# Fitting a three-helix minibinder onto a tick zinc finger protein

The target is a zinc finger DNA binding protein from Ixodidae, the hard ticks; the stretch used here may be one domain of it. The binder is a 70-residue protein of three helices. The structures and the outcomes below are all computed, by predicting each complex and judging its binding interface; nothing was measured.

Target sequence: MKHDMKKLIERNRELELENSQLNSRLNELEQYQRLNNIEIKGLPDNCDELAAVKLIGTKLGEPLDVHDIDLCHKIRIPNSVQKNVIVRFTRRSKRNEILAKARKARLTTESLGFDGTSKPVFLNEHLTPKNKQLLGAAVARKKEVGWKFVWTAEGKILARRGESTPIMRIASMSDVERMPTGN

Starting binder sequence: SLTEEQFKKIFEQMRAIMRAAKKNGDDDAWKAFVELYYSYLDASDDDDDADDIYFIFSFLFDQFAEELAR

Predicted structure:
Amino acid sequence: MKHDMKKLIERNRELELENSQLNSRLNELEQYQRLNNIEIKGLPDNCDELAAVKLIGTKLGEPLDVHDIDLCHKIRIPNSVQKNVIVRFTRRSKRNEILAKARKARLTTESLGFDGTSKPVFLNEHLTPKNKQLLGAAVARKKEVGWKFVWTAEGKILARRGESTPIMRIASMSDVERMPTGN
Amino acid sequence: SLTEEQFKKIFEQMRAIMRAAKKNGDDDAWKAFVELYYSYLDASDDDDDADDIYFIFSFLFDQFAEELAR
Repeated sequence: MKHDMKKLIERNRELELENSQLNSRLNELEQYQRLNNIEIKGLPDNCDELAAVKLIGTKLGEPLDVHDIDLCHKIRIPNSVQKNVIVRFTRRSKRNEILAKARKARLTTESLGFDGTSKPVFLNEHLTPKNKQLLGAAVARKKEVGWKFVWTAEGKILARRGESTPIMRIASMSDVERMPTGN
Repeated sequence: SLTEEQFKKIFEQMRAIMRAAKKNGDDDAWKAFVELYYSYLDASDDDDDADDIYFIFSFLFDQFAEELAR
């Protein structure tokens, strides 16, 4: 009786670890599938999203034609009337150039030619829901313990205590918890 | 890059904007969000600081939209 219970507890723990590893692998594959995507925030709700993406490309000095864009559609922020735009580029290199230039360009709805009150337009990596949650946890931890940098690159969440310290990848909640220990 | 105090202050100011939104409406809240963003961006002298501000406010954009909807 007690021996059988101990074996079941051990087996349950082993299955939980395997399940966790499989879910982590699945999330990495899902994130890999999104490396050609950009999430665009702040565009007018009534805009033609494909036309808006082409305007962004032109403003950044990266003109886009029909062959550069695989998919373009709006996505609603959960429980909000606010919509973001997801664009999938056919080439990752073009996506990377657009993403990098947008960070420096300080795009606005006004600079893109839209009427109304000028609002910032943000271009971010398209993260999985799990990675968005991890990013939020990492930002909260950075605030709590005074780490200097948290960012994303190639779908990975990265953190750094200060300018001359090693870069740490945040791939799980346990990584977030280890931020104050010099990892 | 933002100082630790500046970074924490951004979150305090965001919470204040969201509390005021319950009385003043969502349009005024978005206007305050945008004004806050440009106040930090205009005060920055370093491209690295401006990049940090851009990233942080882009992250806060989604959270702000979600909180306003609640």

In the starting model, the binder's helix 1 ran beside target residues Lys142, Lys143 and Gly146, with Phe7 and Phe11 facing the lysines. Helix 2 met Pro120 through Val34, Tyr37 and Tyr38. Helix 3 carried most of the contact: Tyr54, Phe57 and Phe61 touched the target's Phe122, Phe55 and Phe59 reached Leu135, and Asp62 formed a salt bridge with Lys41.

Each design below made several changes at once to the best design so far, so an outcome belongs to the set.

## 1. Phe11, Ala50 and Ala69

This design put leucine in place of Phe11, proline in place of Ala50 and aspartate in place of Ala69. Phe11 had touched the target's Val139 and Lys143, Ala69 had touched Ser80, and Ala50 had sat at the edge of Arg106.

The modelled interface deteriorated, so the starting design stayed the best. The binder shifted, and neither Leu11 nor Asp69 kept a steady contact, although Pro50 gained a backbone hydrogen bond to Arg106. Leucine's smaller side chain may have given up some of phenylalanine's nonpolar contact.

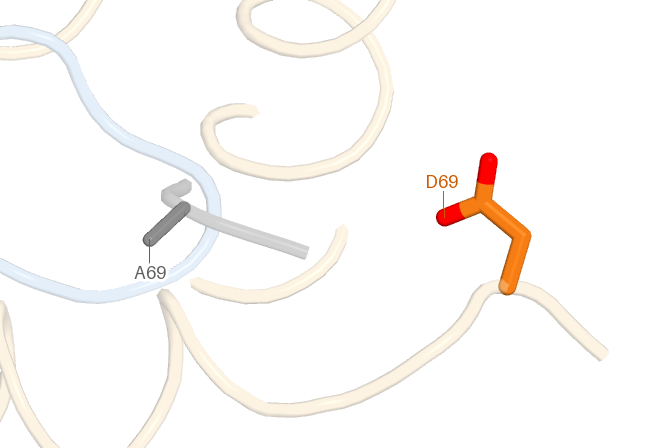
Aspartate (orange) in place of Ala69 (gray), with the old binder laid onto the new pose; target residues would be blue, but none lies close enough to be drawn. Throughout, dashed lines are the polar contacts of just the one model drawn; a bond that most other predictions lack is treated as absent in the text.

## 2. Val34, Tyr37 and Phe55

Here tyrosine took the place of Val34, aspartate that of Tyr37 and arginine that of Phe55. Val34 had touched Pro120, Tyr37 had touched Pro120 and Phe122, and Phe55 had lain against Leu135, Val150, Trp151 and Thr152.

The modelled interface deteriorated greatly, and none of the changes was kept. Tyr34 met Thr108 instead, Asp37 had no steady partner, and Arg55 came near the target's Arg103. A likely contributor is the positive charge at position 55, which replaced a nonpolar ring and faced another positive charge.

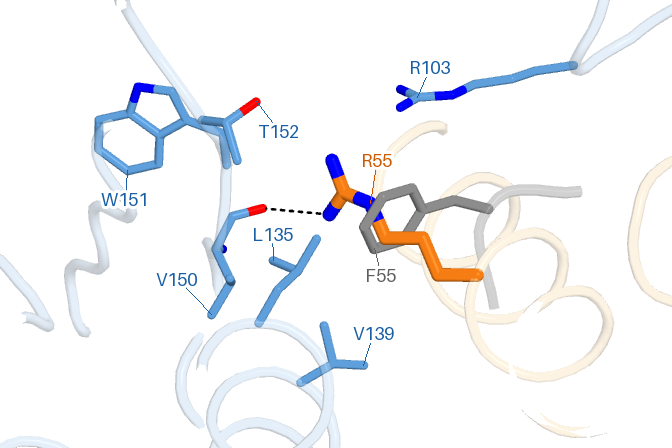
Arginine in place of Phe55, near target residues Arg103, Leu135, Val150 and Trp151.

## 3. Phe7, Asp52 and Asp62

The changes were glutamine in place of Phe7, leucine in place of Asp52 and tryptophan in place of Asp62. Phe7 had touched Lys142 and Lys143, and Asp52 had grazed Phe149. Asp62 had paired with Lys41 and hydrogen-bonded to Asn84, despite lying near the like-charged Glu39.

The modelled interface deteriorated, leaving the starting design in front. Gln7 did hydrogen-bond to Lys142 and to the backbone of Lys148, and Leu52 settled on Phe149. Trp62 turned to Ile77, Ser80 and Gln82; being uncharged, it could not replace the salt bridge to Lys41, which may have mattered.

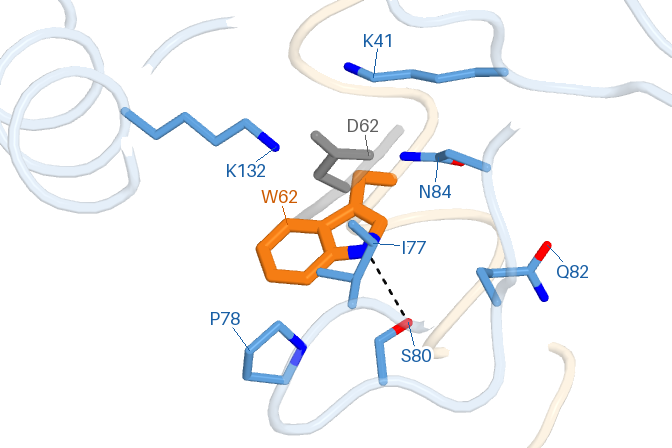
Tryptophan in place of Asp62, near target residues Lys41, Ile77, Ser80, Gln82 and Asn84.

## 4. Tyr37, Gln63 and Ala65

This design combined lysine in place of Tyr37, isoleucine in place of Gln63 and aspartate in place of Ala65. Tyr37 had touched Pro120 and Phe122, Ala65 had touched Ile77 and Gln82, and Gln63 had no steady target contact.

Once more the modelled interface deteriorated, and the changes were dropped. Asp65 gained a salt bridge with Lys119, while Ile63 still touched nothing. Lys37 kept Phe122 but lost Pro120, perhaps because a charged chain suits that nonpolar surface less well than an aromatic ring.

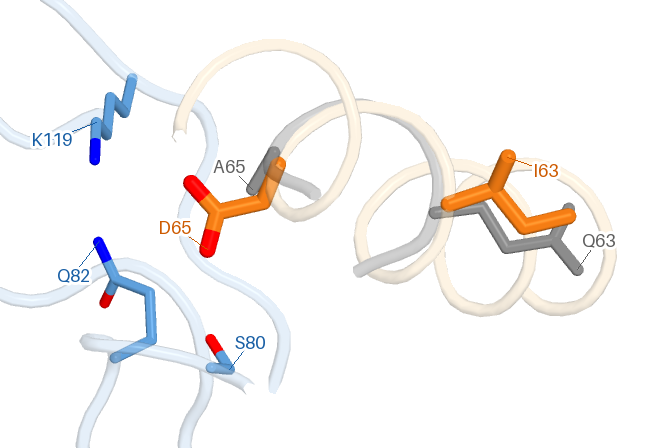
Aspartate in place of Ala65 and isoleucine in place of Gln63, with the old binder laid onto the new pose, near target residues Ser80, Gln82 and Lys119.

## 5. Phe7, Val34 and Gln63

Leucine replaced both Phe7 and Val34, and lysine replaced Gln63. Phe7 had touched Lys142 and Lys143, Val34 had touched Pro120, and Gln63 had no steady contact.

The modelled interface improved, and all three changes were carried forward in a new best design. Leu7 kept both lysines, and Lys63 remained without a partner. Leu34 reached Thr108 and Ser118 as well as Pro120, plausibly because leucine is slightly larger than valine and still nonpolar.

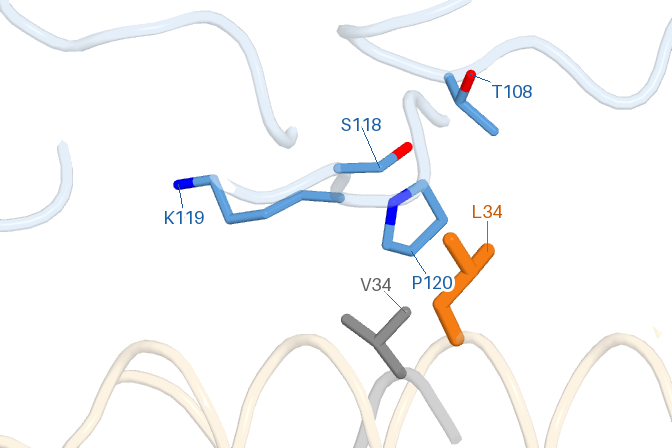
Leucine in place of Val34, near target residues Thr108, Ser118, Lys119 and Pro120.

## 6. Glu4, Leu34 and Tyr54

Next came asparagine in place of Glu4, phenylalanine in place of Leu34 and methionine in place of Tyr54. Glu4 had touched Gly146, and Leu34 had touched Thr108, Ser118 and Pro120. Tyr54 had lain against Ala102, Arg103 and Phe122, with its side chain hydrogen-bonded to the backbone of Leu123.

The modelled interface deteriorated greatly, so the best design so far was unchanged. The binder shifted and Leu7 lost both its lysines. Phe34 held Lys119 and Pro120, while Met54 kept only Arg103. Methionine has no hydroxyl group to replace tyrosine's hydrogen bond, a probable part of the loss.

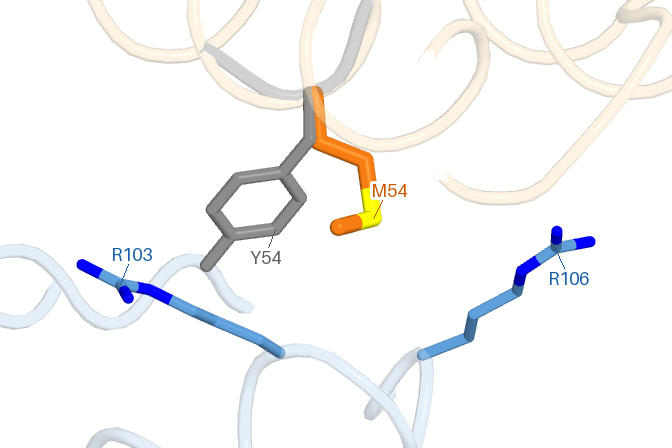
Methionine in place of Tyr54, with the old binder laid onto the new pose, near target residues Arg103 and Arg106.

## 7. Ser1, Leu7 and Asp42

Tryptophan was placed at both Ser1 and Asp42, and glutamine at Leu7. Ser1 had touched Phe149, Leu7 had touched Lys142 and Lys143, and Asp42 had formed a salt bridge with Arg106.

The modelled interface deteriorated, and the previous best stood. Trp1 touched both Phe149 and Trp151, and Gln7 hydrogen-bonded to Lys142 and to the backbone of Lys148. Trp42, however, found no steady partner; an uncharged ring cannot pair with arginine as aspartate does, which may explain part of the result.

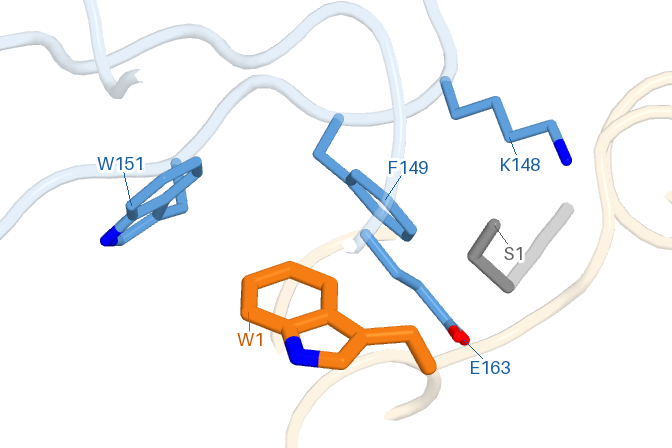
Tryptophan in place of Ser1, near target residues Lys148, Phe149, Trp151 and Glu163.

## 8. Glu4, Trp30 and Asp52

This design had proline in place of Glu4, tyrosine in place of Trp30 and glutamate in place of Asp52. Glu4 had touched Gly146, Trp30 had touched Lys119, and Asp52 had only grazed Lys142 and Lys148.

The modelled interface was about the same, and the changes were not adopted. Pro4 and Tyr30 kept the contacts of the residues they replaced, while Glu52 gained a salt bridge with Lys142. The like-for-like character of the changes at 30 and 52, aromatic for aromatic and acid for acid, may account for the small effect.

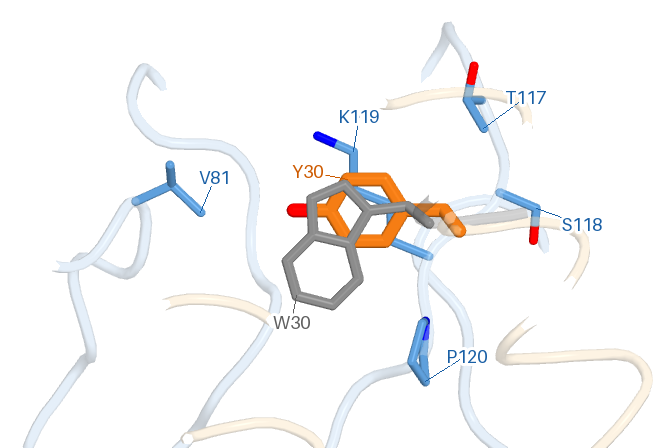
Tyrosine in place of Trp30, near target residues Thr117, Ser118, Lys119 and Pro120.

## 9. Tyr38, Phe55 and Ala65

Glutamine replaced Tyr38, leucine replaced Phe55 and asparagine replaced Ala65. Tyr38 had touched Arg106 and hydrogen-bonded to its backbone, Phe55 had touched Leu135, Val150, Trp151 and Thr152, and Ala65 had touched Gln82.

The modelled interface held steady, and the best design so far was kept. Gln38 only grazed Arg106 and Thr108, while Asn65 added a backbone hydrogen bond with Val81. Leu55 kept Leu135 and Val150 but lost Trp151 and Thr152; its nonpolar character may have limited the cost.

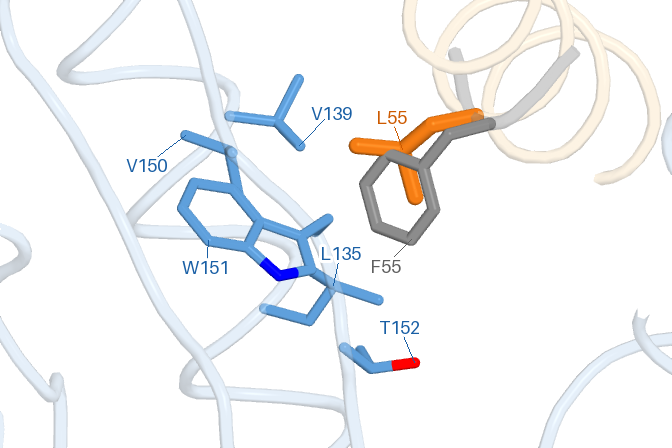
Leucine in place of Phe55, near target residues Leu135, Val150, Trp151 and Thr152.

## 10. Ser1, Glu4 and Tyr38

The changes were glycine in place of Ser1, glutamine in place of Glu4 and leucine in place of Tyr38. Ser1 had touched Phe149, Glu4 had touched Gly146, and Tyr38 had touched Arg106 and hydrogen-bonded to its backbone.

The modelled interface improved, and all three changes were carried forward. Gly1 and Leu38 touched the target less than their predecessors had. Gln4 kept Gly146 and added side-chain hydrogen bonds to the backbone of Lys143 and Glu144, so its polar, uncharged side chain may suit this stretch.

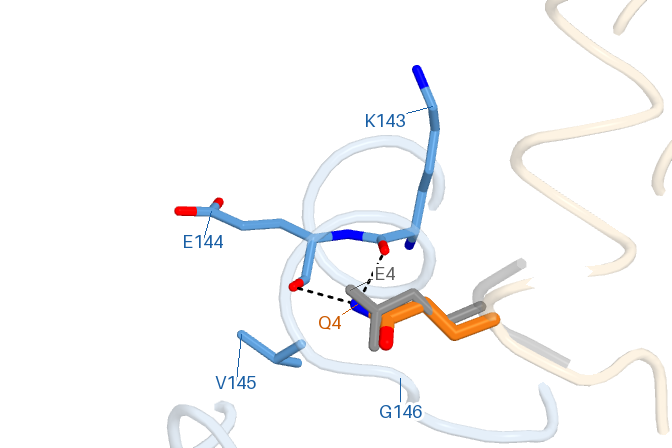
Glutamine in place of Glu4, near target residues Lys143, Glu144 and Gly146.

## 11. Leu7, Leu41 and Asp52

Serine was tried in place of Leu7, valine in place of Leu41 and glutamine in place of Asp52. Leu7 had touched Lys142 and Lys143, Leu41 had touched Arg106 and made a backbone hydrogen bond to it, and Asp52 had formed a salt bridge with Lys142.

The modelled interface barely changed, and the changes were set aside. Ser7 hydrogen-bonded to Lys142 and still touched Lys143, and Val41 kept Arg106 without the hydrogen bond. Gln52 gave up the salt bridge but touched Phe149 and hydrogen-bonded to the backbone of Val150, so gains and losses may have roughly balanced.

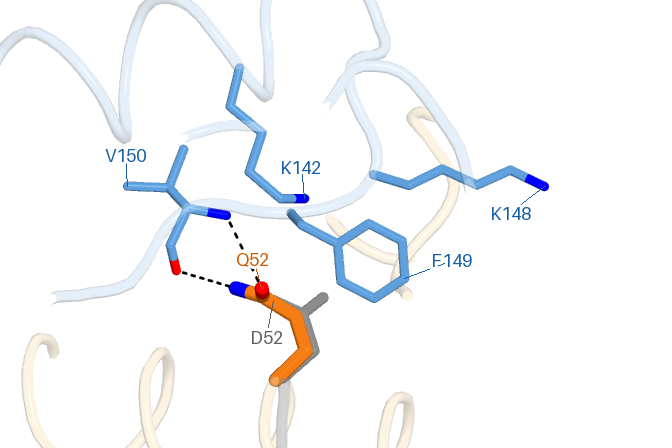
Glutamine in place of Asp52, near target residues Lys142, Lys148, Phe149 and Val150.

## 12. Asp42, Tyr54 and Phe59

This time glutamine replaced Asp42, phenylalanine replaced Tyr54 and glutamate replaced Phe59. Asp42 had paired with Arg106. Tyr54 had touched Ala102, Arg103 and Phe122 and hydrogen-bonded to the backbone of Leu123. Phe59 had lain against Leu135, Gly136 and Val139.

The modelled interface deteriorated greatly, and nothing was carried forward. Gln42 only grazed Arg106, and Phe54 kept much of the ring's contact without the hydrogen bond. Glu59 gained a salt bridge with Lys41 but left Leu135 and Val139, where a charged side chain is probably a poor substitute for a nonpolar ring.

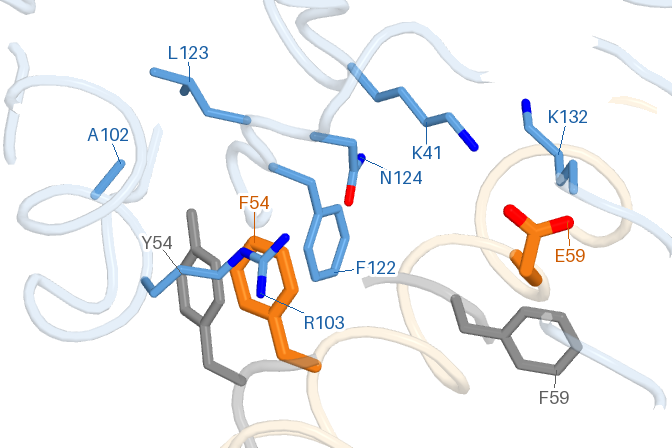
Phenylalanine in place of Tyr54 and glutamate in place of Phe59, near target residues Lys41, Arg103, Phe122 and Leu123.

## 13. Trp30, Leu41 and Tyr54

Glutamate took the place of Trp30, and valine replaced both Leu41 and Tyr54. Trp30 had touched Lys119, Leu41 had touched Arg106 with a backbone hydrogen bond, and Tyr54 had the contacts just described.

The modelled interface deteriorated, so the best design so far held its place. Glu30 still touched Lys119, and Val41 still touched Arg106. Val54 retained only Phe122, probably because its side chain is much smaller than tyrosine's and cannot hydrogen-bond.

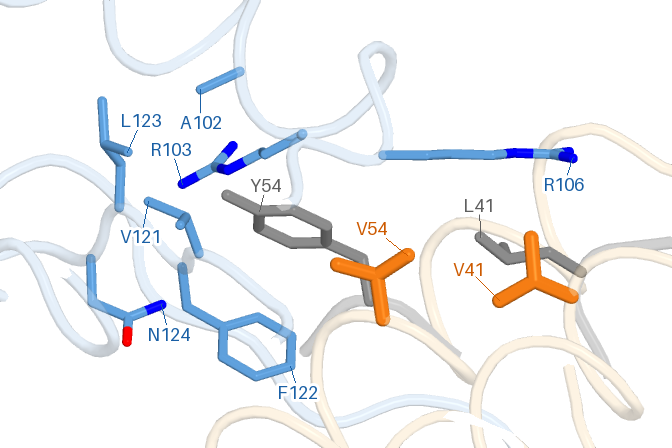
Valine in place of Tyr54 and of Leu41, near target residues Arg103, Arg106, Phe122 and Leu123.

## 14. Asp48, Tyr54 and Asp62

Here were leucine in place of Asp48, tryptophan in place of Tyr54 and serine in place of Asp62. Asp48 had touched Phe149, Tyr54 had its contacts with Arg103, Phe122 and the Leu123 backbone, and Asp62 had paired with Lys41 and hydrogen-bonded to Asn84.

The modelled interface deteriorated greatly, and the changes were discarded. Leu48 kept Phe149. Trp54 kept all of tyrosine's contacts and added a hydrogen bond to Asn124, so the contacts there do not explain the fall. Ser62 held Lys41 by a hydrogen bond alone, and the missing negative charge may have contributed.

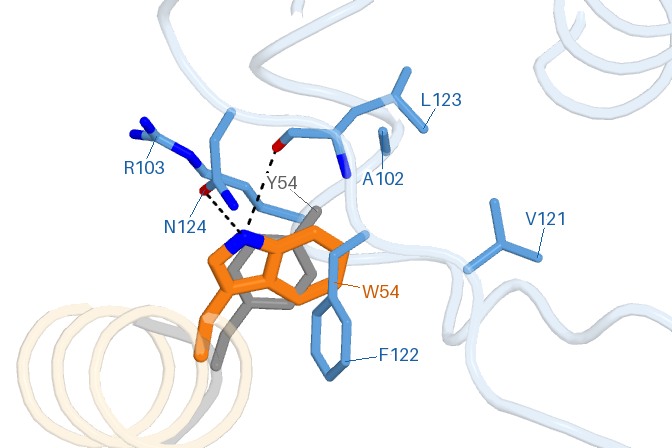
Tryptophan in place of Tyr54, near target residues Ala102, Arg103, Phe122, Leu123 and Asn124.

## 15. Gly1, Asp42 and Asp62

Isoleucine was placed at Gly1, and asparagine at both Asp42 and Asp62. Gly1 had grazed Lys148 and Phe149, Asp42 had paired with Arg106, and Asp62 had paired with Lys41 and hydrogen-bonded to Asn84.

The modelled interface deteriorated, and the best design so far remained. Ile1 touched Lys148, Phe149 and Glu163. Asn42 hydrogen-bonded to Arg106, and Asn62 kept Asn84 and touched Lys41. Asparagine is close to aspartate in size but neutral, so the loss of two salt bridges is a plausible reason.

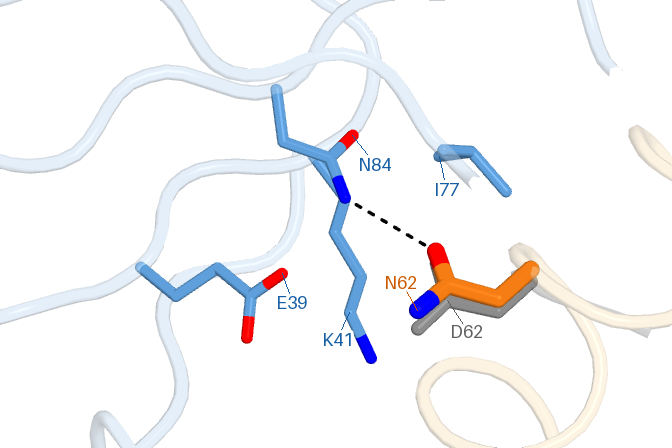
Asparagine in place of Asp62, near target residues Glu39, Lys41, Ile77 and Asn84.

## 16. Gly1, Asp52 and Asp62

This design used aspartate in place of Gly1, tryptophan in place of Asp52 and methionine in place of Asp62. Gly1 had grazed Lys148 and Phe149, Asp52 had paired with Lys142, and Asp62 had paired with Lys41.

The modelled interface deteriorated, and none of the changes was retained. Asp1 gained a salt bridge with Lys148, and Trp52 touched Lys142 and Phe149. Met62 touched Lys41, Ile77 and Asn84, but without a charge it could not restore the lost pairing, a possible factor.

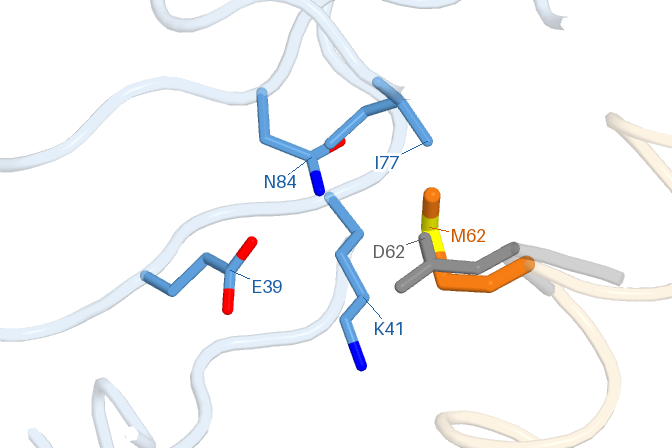
Methionine in place of Asp62, near target residues Glu39, Lys41, Ile77 and Asn84.

## 17. Tyr40, Phe55 and Phe59

Tryptophan replaced Tyr40, and leucine replaced both Phe55 and Phe59. Tyr40 had no steady target contact, Phe55 had touched Trp151, and Phe59 had touched Leu135, Gly136 and Val139.

The modelled interface was essentially unchanged, and the best design so far was kept. Trp40 still touched nothing. Leu55 met Leu135 and Val150, and Leu59 kept Leu135 and Val139, which suggests that this nonpolar patch tolerates leucine as well as phenylalanine.

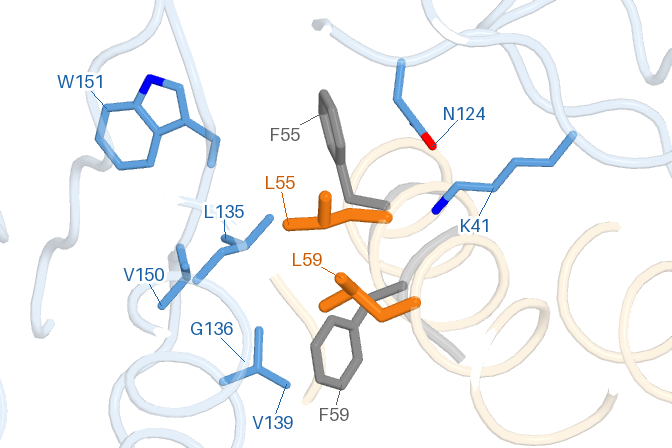
Leucine in place of Phe55 and of Phe59, near target residues Leu135, Val139, Val150 and Trp151.

## 18. Leu7, Ser58 and Ala65

Phenylalanine replaced Leu7, aspartate replaced Ser58 and glutamate replaced Ala65. Leu7 had touched Lys142 and Lys143. Ser58 had touched Phe122 and hydrogen-bonded to Asn124, with a backbone hydrogen bond to Lys41, and Ala65 had touched Gln82 with a backbone hydrogen bond to Ser80.

The modelled interface deteriorated, and the changes were not carried forward. Asp58 kept its old contacts and added a salt bridge with Lys41, while Glu65 kept only Gln82. Phe7 lost both lysines, which may have contributed, although the starting design's Phe7 had touched them.

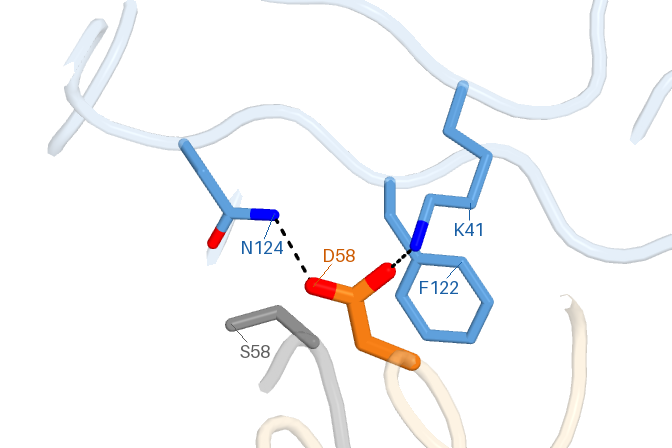
Aspartate in place of Ser58, near target residues Lys41, Phe122 and Asn124.

## The final design

The overall best was the design that brought in Gly1, Gln4 and Leu38, on top of the earlier Leu7, Leu34 and Lys63. Its interface was predicted with confidence and ranked better than the starting one.

Final binder sequence: GLTQEQLKKIFEQMRAIMRAAKKNGDDDAWKAFLELYLSYLDASDDDDDADDIYFIFSFLFDKFAEELAR

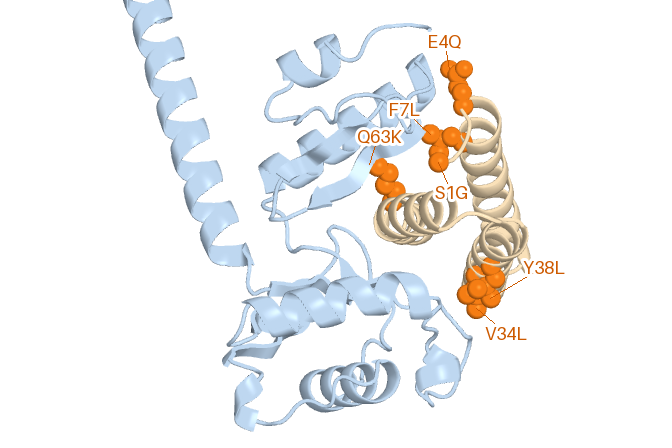
The whole final complex, with the target in pale blue, the binder in pale orange and the side chains that differ from the start as orange spheres.

## What this target wants from a binder

The predictions favor a nonpolar centre on helix 3. Positions 55 and 59 face the target's Leu135, Val139 and Trp151, and either phenylalanine or leucine served there; designs with arginine at 55 or glutamate at 59 fell far. Tyrosine is favored at 54, beside Arg103 and Phe122. Every replacement came with a worse interface, even tryptophan, which kept the contacts.

Around that centre, the predictions favor negative charge opposite the target's basic residues: Asp62 for Lys41 and Asp42 for Arg106. Every design that neutralized either one was worse, though other changes always came along. Position 52 was more forgiving, since glutamate and glutamine held level there, whereas designs with leucine or tryptophan were worse.

On helix 2, the predictions favor leucine at 34, near Thr108 and Pro120; designs with the larger tyrosine or phenylalanine did much worse. Tyrosine is the safer choice at 37, as designs with aspartate or lysine there lost ground. On helix 1, glutamine at 4 and leucine at 7 belonged to improved designs, but no design isolated either one.

What to avoid is charge placed against the nonpolar patch, and the loss of acids that pair with lysine or arginine. An added contact is also no guarantee: tryptophan, isoleucine and aspartate at position 1 all touched the target more firmly than glycine, yet each came in a design with a worse predicted interface.